Antibody design against a nucleoside diphosphate kinase regulator

This site on the nucleoside diphosphate kinase regulator from Burkholderiales posed a problem of mixed chemistry. An antibody Fv had to meet a helix bearing both arginines and hydrophobic side chains, an acidic stretch beside aromatic strand residues, and a C-terminal loop, covering the nonpolar surface without stranding the charges. No experiment stands behind the structures or binding outcomes here; all are predictions.

Target sequence: MNHITNSFRVLNELDHVRIDRLLSRKGQAGDTLNELLDDADIVPPRQVPGDVVTMYTRVIVLDLADGAQRTLTLCYPEDADASAGFVSVLSPIGTALLGRRAGEETQWTTPTGAVQRLRIVELLFQPEASGDYTR

Starting Fv: VH: QVQLQQSGAELVRPGTSVKISCKASGYDITNHHIGWVKQRPGHGLEWIGDILPGNGKGNYNEKFKGKATLTADTSSSTAYMQLSSLTSEDSAVYFCATAYNGGQYWGQGTTLTVSS VL: DIQMTQSSSSFSVSLGDRTTITCKASEDILSFLAWFQQKPGNAPRLLISGASDLQTGVPSRFSGSGSGKDYTLSITSLQTEDVATYYCQQYVDTSPTFGGGTKLEIK

Modelled complex:
Amino acid sequence: MNHITNSFRVLNELDHVRIDRLLSRKGQAGDTLNELLDDADIVPPRQVPGDVVTMYTRVIVLDLADGAQRTLTLCYPEDADASAGFVSVLSPIGTALLGRRAGEETQWTTPTGAVQRLRIVELLFQPEASGDYTR
Amino acid sequence: QVQLQQSGAELVRPGTSVKISCKASGYDITNHHIGWVKQRPGHGLEWIGDILPGNGKGNYNEKFKGKATLTADTSSSTAYMQLSSLTSEDSAVYFCATAYNGGQYWGQGTTLTVSS
Amino acid sequence: DIQMTQSSSSFSVSLGDRTTITCKASEDILSFLAWFQQKPGNAPRLLISGASDLQTGVPSRFSGSGSGKDYTLSITSLQTEDVATYYCQQYVDTSPTFGGGTKLEIK
Repeated sequence: MNHITNSFRVLNELDHVRIDRLLSRKGQAGDTLNELLDDADIVPPRQVPGDVVTMYTRVIVLDLADGAQRTLTLCYPEDADASAGFVSVLSPIGTALLGRRAGEETQWTTPTGAVQRLRIVELLFQPEASGDYTR
Repeated sequence: QVQLQQSGAELVRPGTSVKISCKASGYDITNHHIGWVKQRPGHGLEWIGDILPGNGKGNYNEKFKGKATLTADTSSSTAYMQLSSLTSEDSAVYFCATAYNGGQYWGQGTTLTVSS
Repeated sequence: DIQMTQSSSSFSVSLGDRTTITCKASEDILSFLAWFQQKPGNAPRLLISGASDLQTGVPSRFSGSGSGKDYTLSITSLQTEDVATYYCQQYVDTSPTFGGGTKLEIK
């Protein structure tokens, strides 16, 4: 089955506003996340599709280079802990995941120029799908 | 059904520490922040901080840094708040709270009295 | 920190009347505002999020409105069980703040 690659990201409005405020406070850390925020389809939290990776979504990803699966939670920097699978939205992996859907592939370029690729296999928990629209 | 049950009232002396517990039942706490709120007469409600039990990291209101320490134990489904170097200004009712499955759930409150 | 101001600390109102409670933010909070009801001896109860989104189980006589920095909670046809203190809260930041509360009393 072909994966649908989609340039549109879907963000709930609260995530969009909070990330924008975070970038403004820390200075702009990377053009990729700013471009994501500028281009995203922004929806009210109650209208975000249940298959979208939002902030604090827990997701299974497949590393397309080695076939390994990992469980990650997308989070703000204060909650980041790579050993526990909590990845900051400011990190390359976090930026690549934000606003993508289950079944989609995403990629980022490492500081050394290597391209890394993931597939989003399944969402295990999405705050909006469990009725939490204020997280 | 989701329930947050807090430990009982505390009467303590100034300069000591206290640890208030918040036991959750009816859901897995791992990916749900548990927040803590202080209520003192004349001061309304103040957010102290929250903890994400899955990674054990607390996020704090600057006013409470150094005063409050948030921890959690996912195996016992319990969040904790430790208050240190207690003074009379710490006398208050303390609530834990979380959001789950379309609802918001609060503990019953823990009254702390700091008396010399 | 974003400061939330409820200018009236208490009101005395008549049963059946329409009542409004106001809340002002120190900066634009983009309608990321919640209203809580708290009765003596109880924990707060979430009534409204997103400035106007009524929580399940909250009577339809409660409504919220506003934008930017200025928000209101309205209660139509006031009932005896509505005697409580009402707090607004911004959650546009991950560090939320509450208003000082407005106590509602029946004449």

Numbering runs sequentially along each chain, not by an antibody scheme. Each mutant was built on the incumbent, the best design up to that point.

Heavy-chain L52F + G102D was predicted to be binding-neutral. In CDR-H2, phenylalanine kept leucine's contacts with target Y56 and F86 but lost D79. In CDR-H3, aspartate moved a backbone hydrogen bond from target S130 to G131, formed a salt bridge with R46 and lay against Y133. The new contacts brought no net advantage, and the starting design remained the incumbent.

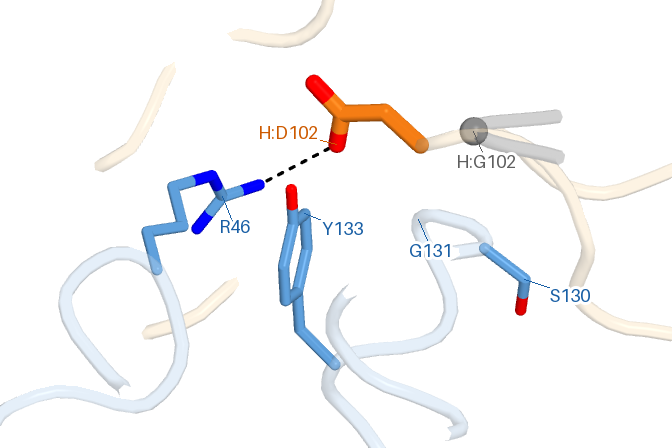
Heavy-chain G102D, with the old residue in gray, the new in orange, and target R46, S130, G131 and Y133 in blue. Throughout, dashed lines are the polar contacts of just the one model drawn; a bond that most other predictions lack is treated as absent in the text.

As for light-chain E27A + F32N, the binder ended up binding worse in the model. In CDR-L1, alanine gave up the salt bridge to target R21, while asparagine reached only L14, where phenylalanine had covered E13, L14 and V17. Lost charge pairing, thinner coverage of the helix, or both could have been responsible. Neither change was kept.

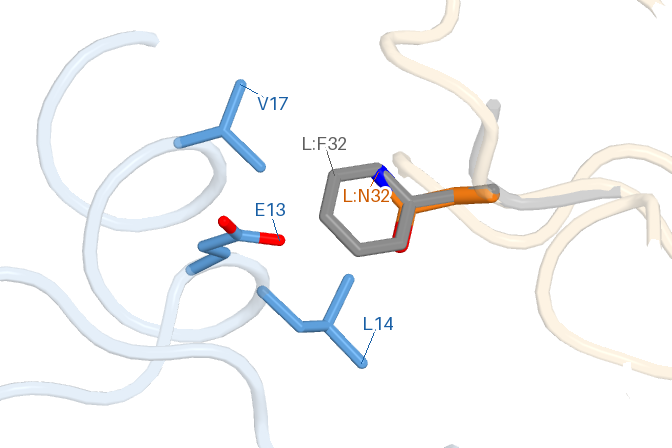
Light-chain F32N beside target E13, L14 and V17.

The model said heavy-chain G102D alone left the interface about as strong as before. Aspartate retained glycine's backbone hydrogen bond with target S130 and added a salt bridge to R46. The attraction may only have repaid the cost of stripping water from the charges. The incumbent stood.

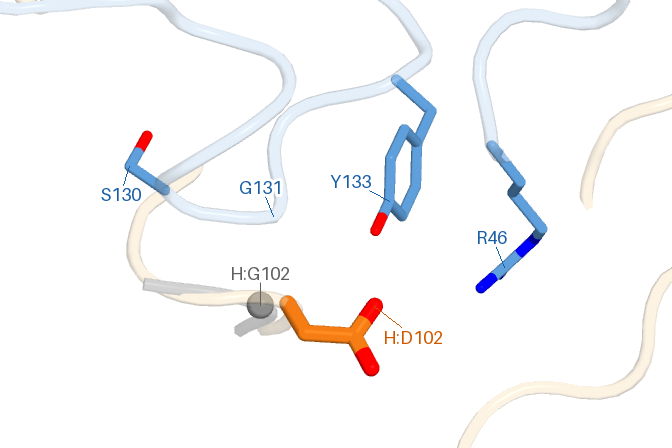
Heavy-chain G102D with target R46, S130, G131 and Y133.

With heavy-chain H32Y + K57Y introduced, binding was expected to stay about the same. Tyrosine in CDR-H1 rested on target F125, as histidine had. In CDR-H2, the other tyrosine touched target D79 but lacked lysine's contact with D81 and hydrogen bond to the A80 backbone. The pair appeared tolerated but was not adopted.

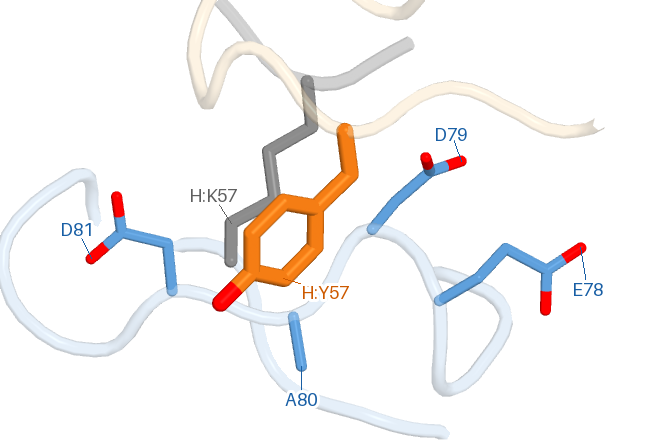
Heavy-chain K57Y near target E78, D79, A80 and D81.

Light-chain V92L was computed to be neutral for binding. This CDR-L3 position kept its backbone hydrogen bond to target R18 and its contact with R21, and the longer leucine also reached V17. Elsewhere, heavy-chain L52 parted from target Y56 and heavy-chain A99 from target D132, possibly offsetting the extra packing. Valine stayed.

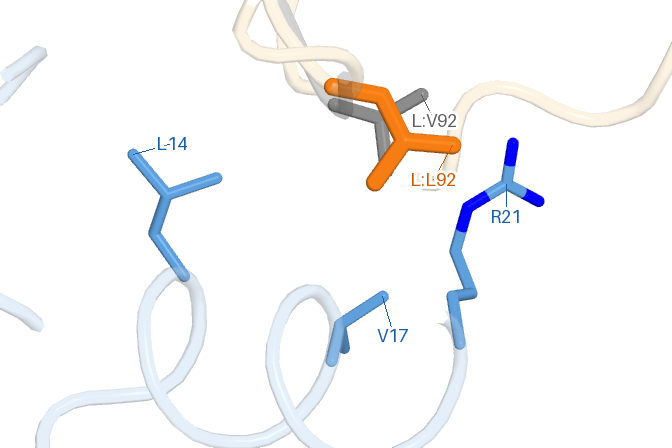
Light-chain V92L alongside target L14, V17 and R21.

As for heavy-chain N59D + light-chain Y91W, predicted binding ended up worse. The CDR-H2 asparagine had rested against target E78, so aspartate brought like charges together. In CDR-L3, tryptophan reproduced tyrosine's contacts with target L14 and T134 and its backbone hydrogen bond to R18. Heavy-chain D50 gained a salt bridge to target R135, while heavy-chain A99 lost target D132. Repulsion was a plausible cost, but this mutant could not separate it from the effect of the larger ring. Both changes were dropped.

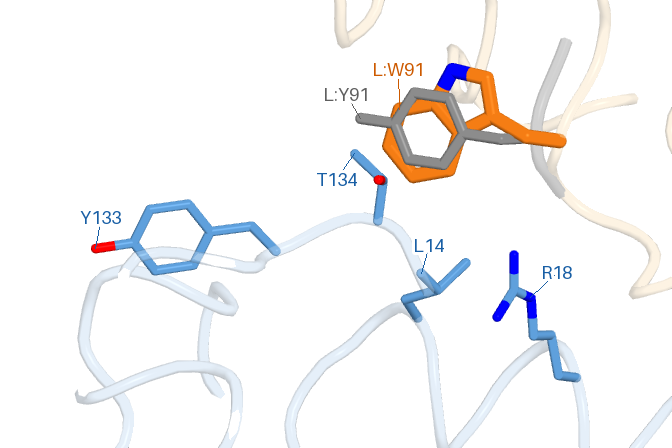
Light-chain Y91W among target L14, R18, Y133 and T134.

According to the model, light-chain D93S left the strength of the interface intact. Aspartate had formed salt bridges with target R21 and R25 and a backbone hydrogen bond to R18, whereas serine only grazed R18 and R21. Those charge pairs apparently contributed little overall, perhaps because water competed for them. The incumbent was unchanged.

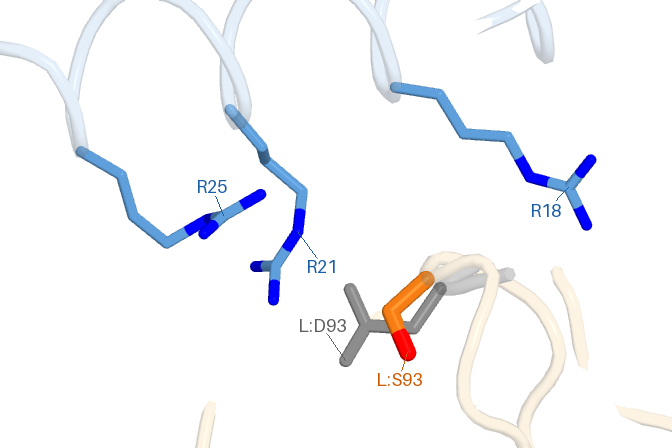
Light-chain D93S with target R18, R21 and R25.

When heavy-chain L52K + light-chain F32L was introduced, binding was predicted to weaken sharply. The original leucine had contacted target Y56, D79 and F86, and the phenylalanine E13, L14 and V17. The mutant could not be placed reliably on the target, so its contacts were unknown. A charge beside aromatic rings and a smaller side chain over the helix were both possible causes. The pair was discarded.

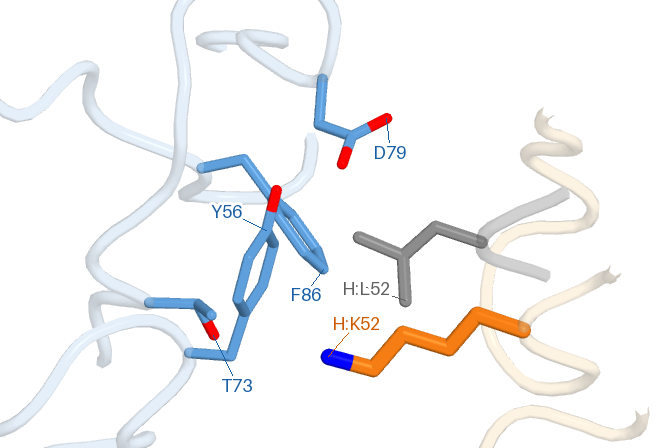
Heavy-chain L52K with target Y56, T73, D79 and F86.

Heavy-chain A99P + Q104E was a predicted gain for binding. Proline sat against target D132 just as alanine had, and neither glutamine nor glutamate made lasting contact with the target, so the contacts did not explain the result. Proline restricts the backbone and may have steadied CDR-H3, while glutamate may have altered the loop's electrostatics. Neither was tested alone, and both entered the new incumbent.

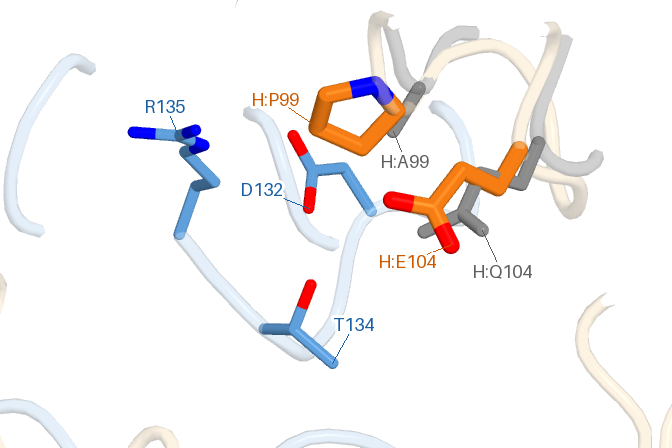
Heavy-chain A99P + Q104E with target D132, T134 and R135.

As for light-chain L30Y, the binder ended up with better computed binding. This CDR-L1 position lay against target V17 before and after. With no new partner involved, the broader aromatic face may simply have covered the valine more effectively. The gain belonged to this single change, which was carried forward.

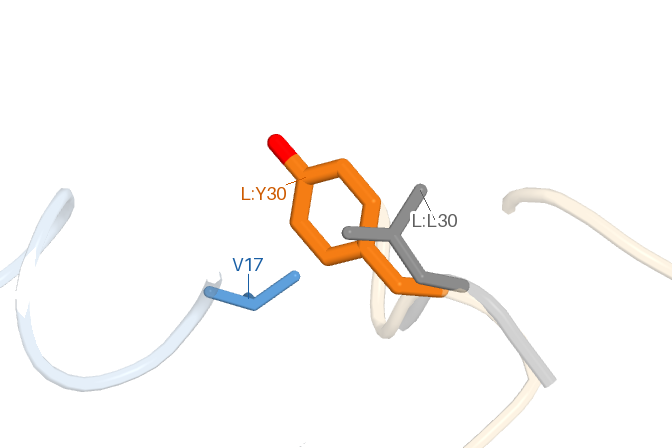
Light-chain L30Y beside target V17.

The model indicated that heavy-chain N31T + light-chain D93L left the interface about as strong as the incumbent's. Threonine preserved the CDR-H1 contact with target F125, and nearby heavy-chain D28 and T30 engaged target R58 through a salt bridge and hydrogen bonding, respectively. Leucine replaced the salt bridge to target R21 with packing against the same residue. The light-chain charge again seemed dispensable, although the new contacts could have masked a cost. Neither change was retained.

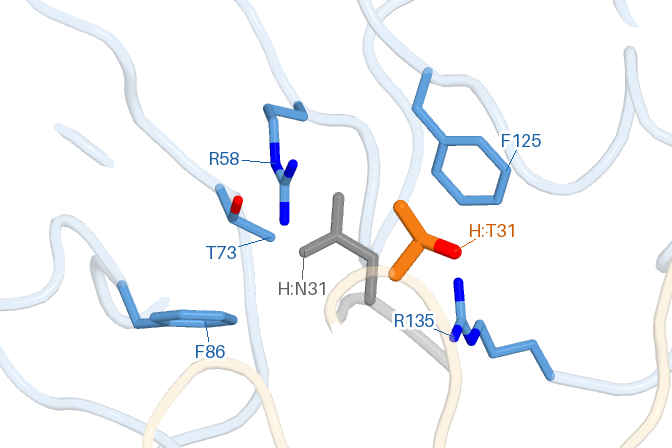
Heavy-chain N31T with target R58, T73, F86, F125 and R135.

Once heavy-chain G54A + G102D was introduced, binding was expected to improve. In CDR-H2, alanine's methyl group settled against target F86, which glycine had only brushed. Heavy-chain G102, by now just skimming target S130 and G131, became an aspartate that paired with R46, bonded backbone to backbone with G131 and contacted Y133. Heavy-chain D50 and light-chain T94 also engaged target R135, and light-chain Q55 reached target R46, while hydrogen bonds from heavy-chain H33 to target D79 and light-chain T94 to target E78 disappeared. G102D had been neutral in the starting design, so the gain could have come from alanine, from aspartate in the altered loop, or from their combination. Both joined the incumbent.

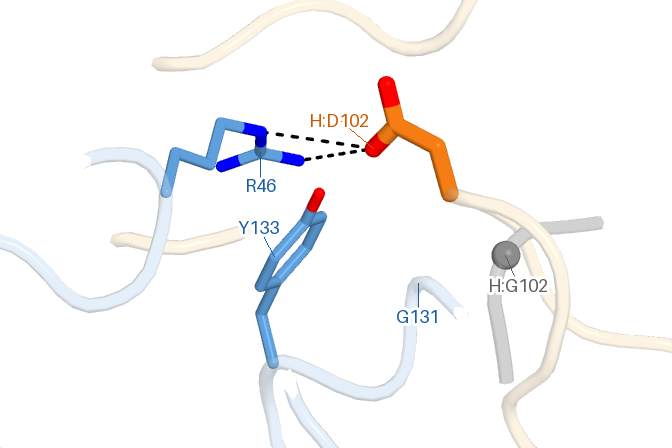
Heavy-chain G102D with target R46, G131 and Y133, the previous binder overlaid on the new pose.

Heavy-chain N55W + light-chain F32V was a large loss for modelled binding. Tryptophan extended the CDR-H2 contact with target F86 to D79 and A84, but valine held only target L14, releasing E13 and V17. Heavy-chain H32, L52 and K57 lost target F125, Y56 and A80, respectively, and new light-chain contacts with target R21 and E78 did not compensate. The bulky ring may have displaced its neighbours while valine uncovered the helix. The incumbent stood.

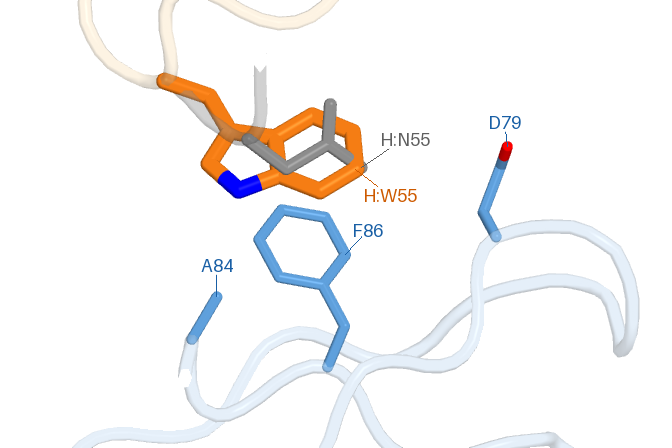
Heavy-chain N55W near target D79, A84 and F86.

As for light-chain Y91W alone, the binder ended up weaker in the prediction. Contacts with target L14 and T134 and the backbone bond to R18 persisted. However, heavy-chain Y100 lost target S130, and light-chain Q55 and V92 lost target R46 and R21, respectively. The larger ring probably disturbed the wider fit, and it may have contributed to the earlier loss alongside heavy-chain N59D. Tyrosine stayed.

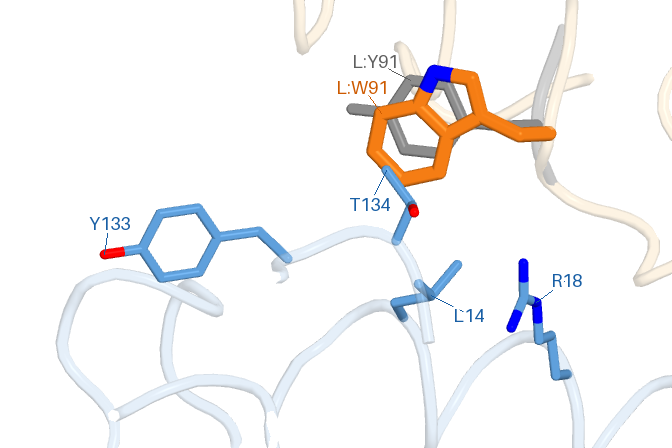
Light-chain Y91W with target L14, R18, Y133 and T134.

The model said light-chain Y91D + T94W greatly weakened the interface. Aspartate gained a salt bridge to target R18 but abandoned tyrosine's packing with L14 and T134. Tryptophan kept threonine's contacts with target R18 and Y76 and traded R135 for L22. Heavy-chain Y100 and light-chain F32 and V92 also lost contacts. A charge pair seemed a poor substitute for aromatic packing, though tryptophan's bulk could have shared the blame. Neither change was kept.

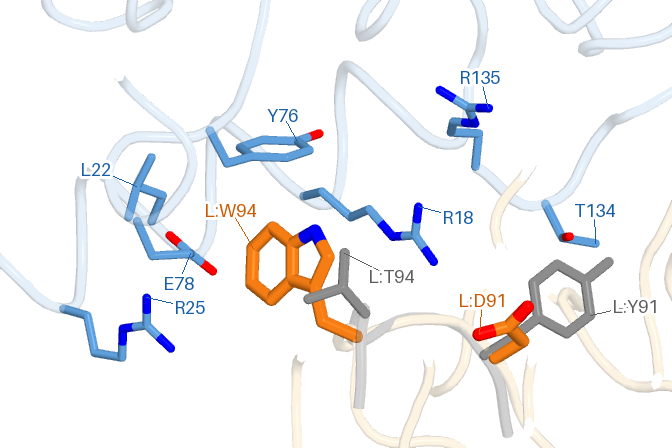
Light-chain Y91D + T94W with target R18, L22, Y76, T134 and R135.

The best design carried heavy-chain G54A + A99P + G102D + Q104E and light-chain L30Y. It was predicted to bind far better than the start, with a confidently modelled interface.

Final Fv: VH: QVQLQQSGAELVRPGTSVKISCKASGYDITNHHIGWVKQRPGHGLEWIGDILPANGKGNYNEKFKGKATLTADTSSSTAYMQLSSLTSEDSAVYFCATPYNDGEYWGQGTTLTVSS VL: DIQMTQSSSSFSVSLGDRTTITCKASEDIYSFLAWFQQKPGNAPRLLISGASDLQTGVPSRFSGSGSGKDYTLSITSLQTEDVATYYCQQYVDTSPTFGGGTKLEIK

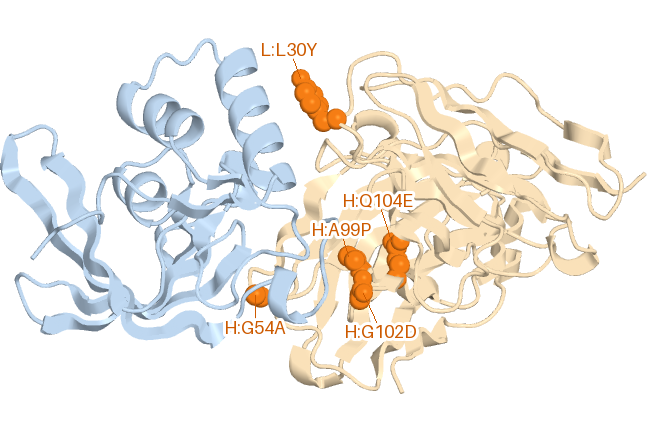
The final complex, with the target in pale blue, the binder in pale orange and the changed side chains as orange spheres.

Overall, the predictions favored aromatic coverage of the target helix: light-chain Y30 over V17, F32 over E13, L14 and V17, and Y91 between L14 and T134, with the CDR-L3 backbone bonding to target R18. On the heavy chain, they favored nonpolar residues at 52 and 54 around target F86, with alanine at 54 accompanied by D102 facing target R46, and P99 together with E104. Heavy-chain H33 and D50 held target R135 in the final model but were never varied. Heavy-chain 31, 32 and 57 and light-chain 92 and 93 tolerated the changes tried. The predictions argued against tryptophan at light-chain 91 and, from paired changes only, against shrinking light-chain F32, aspartate at light-chain 91 or heavy-chain 59, lysine at heavy-chain 52, and tryptophan at heavy-chain 55 or light-chain 94. Well-fitted packing appeared a safer guide to this target than simply adding salt bridges.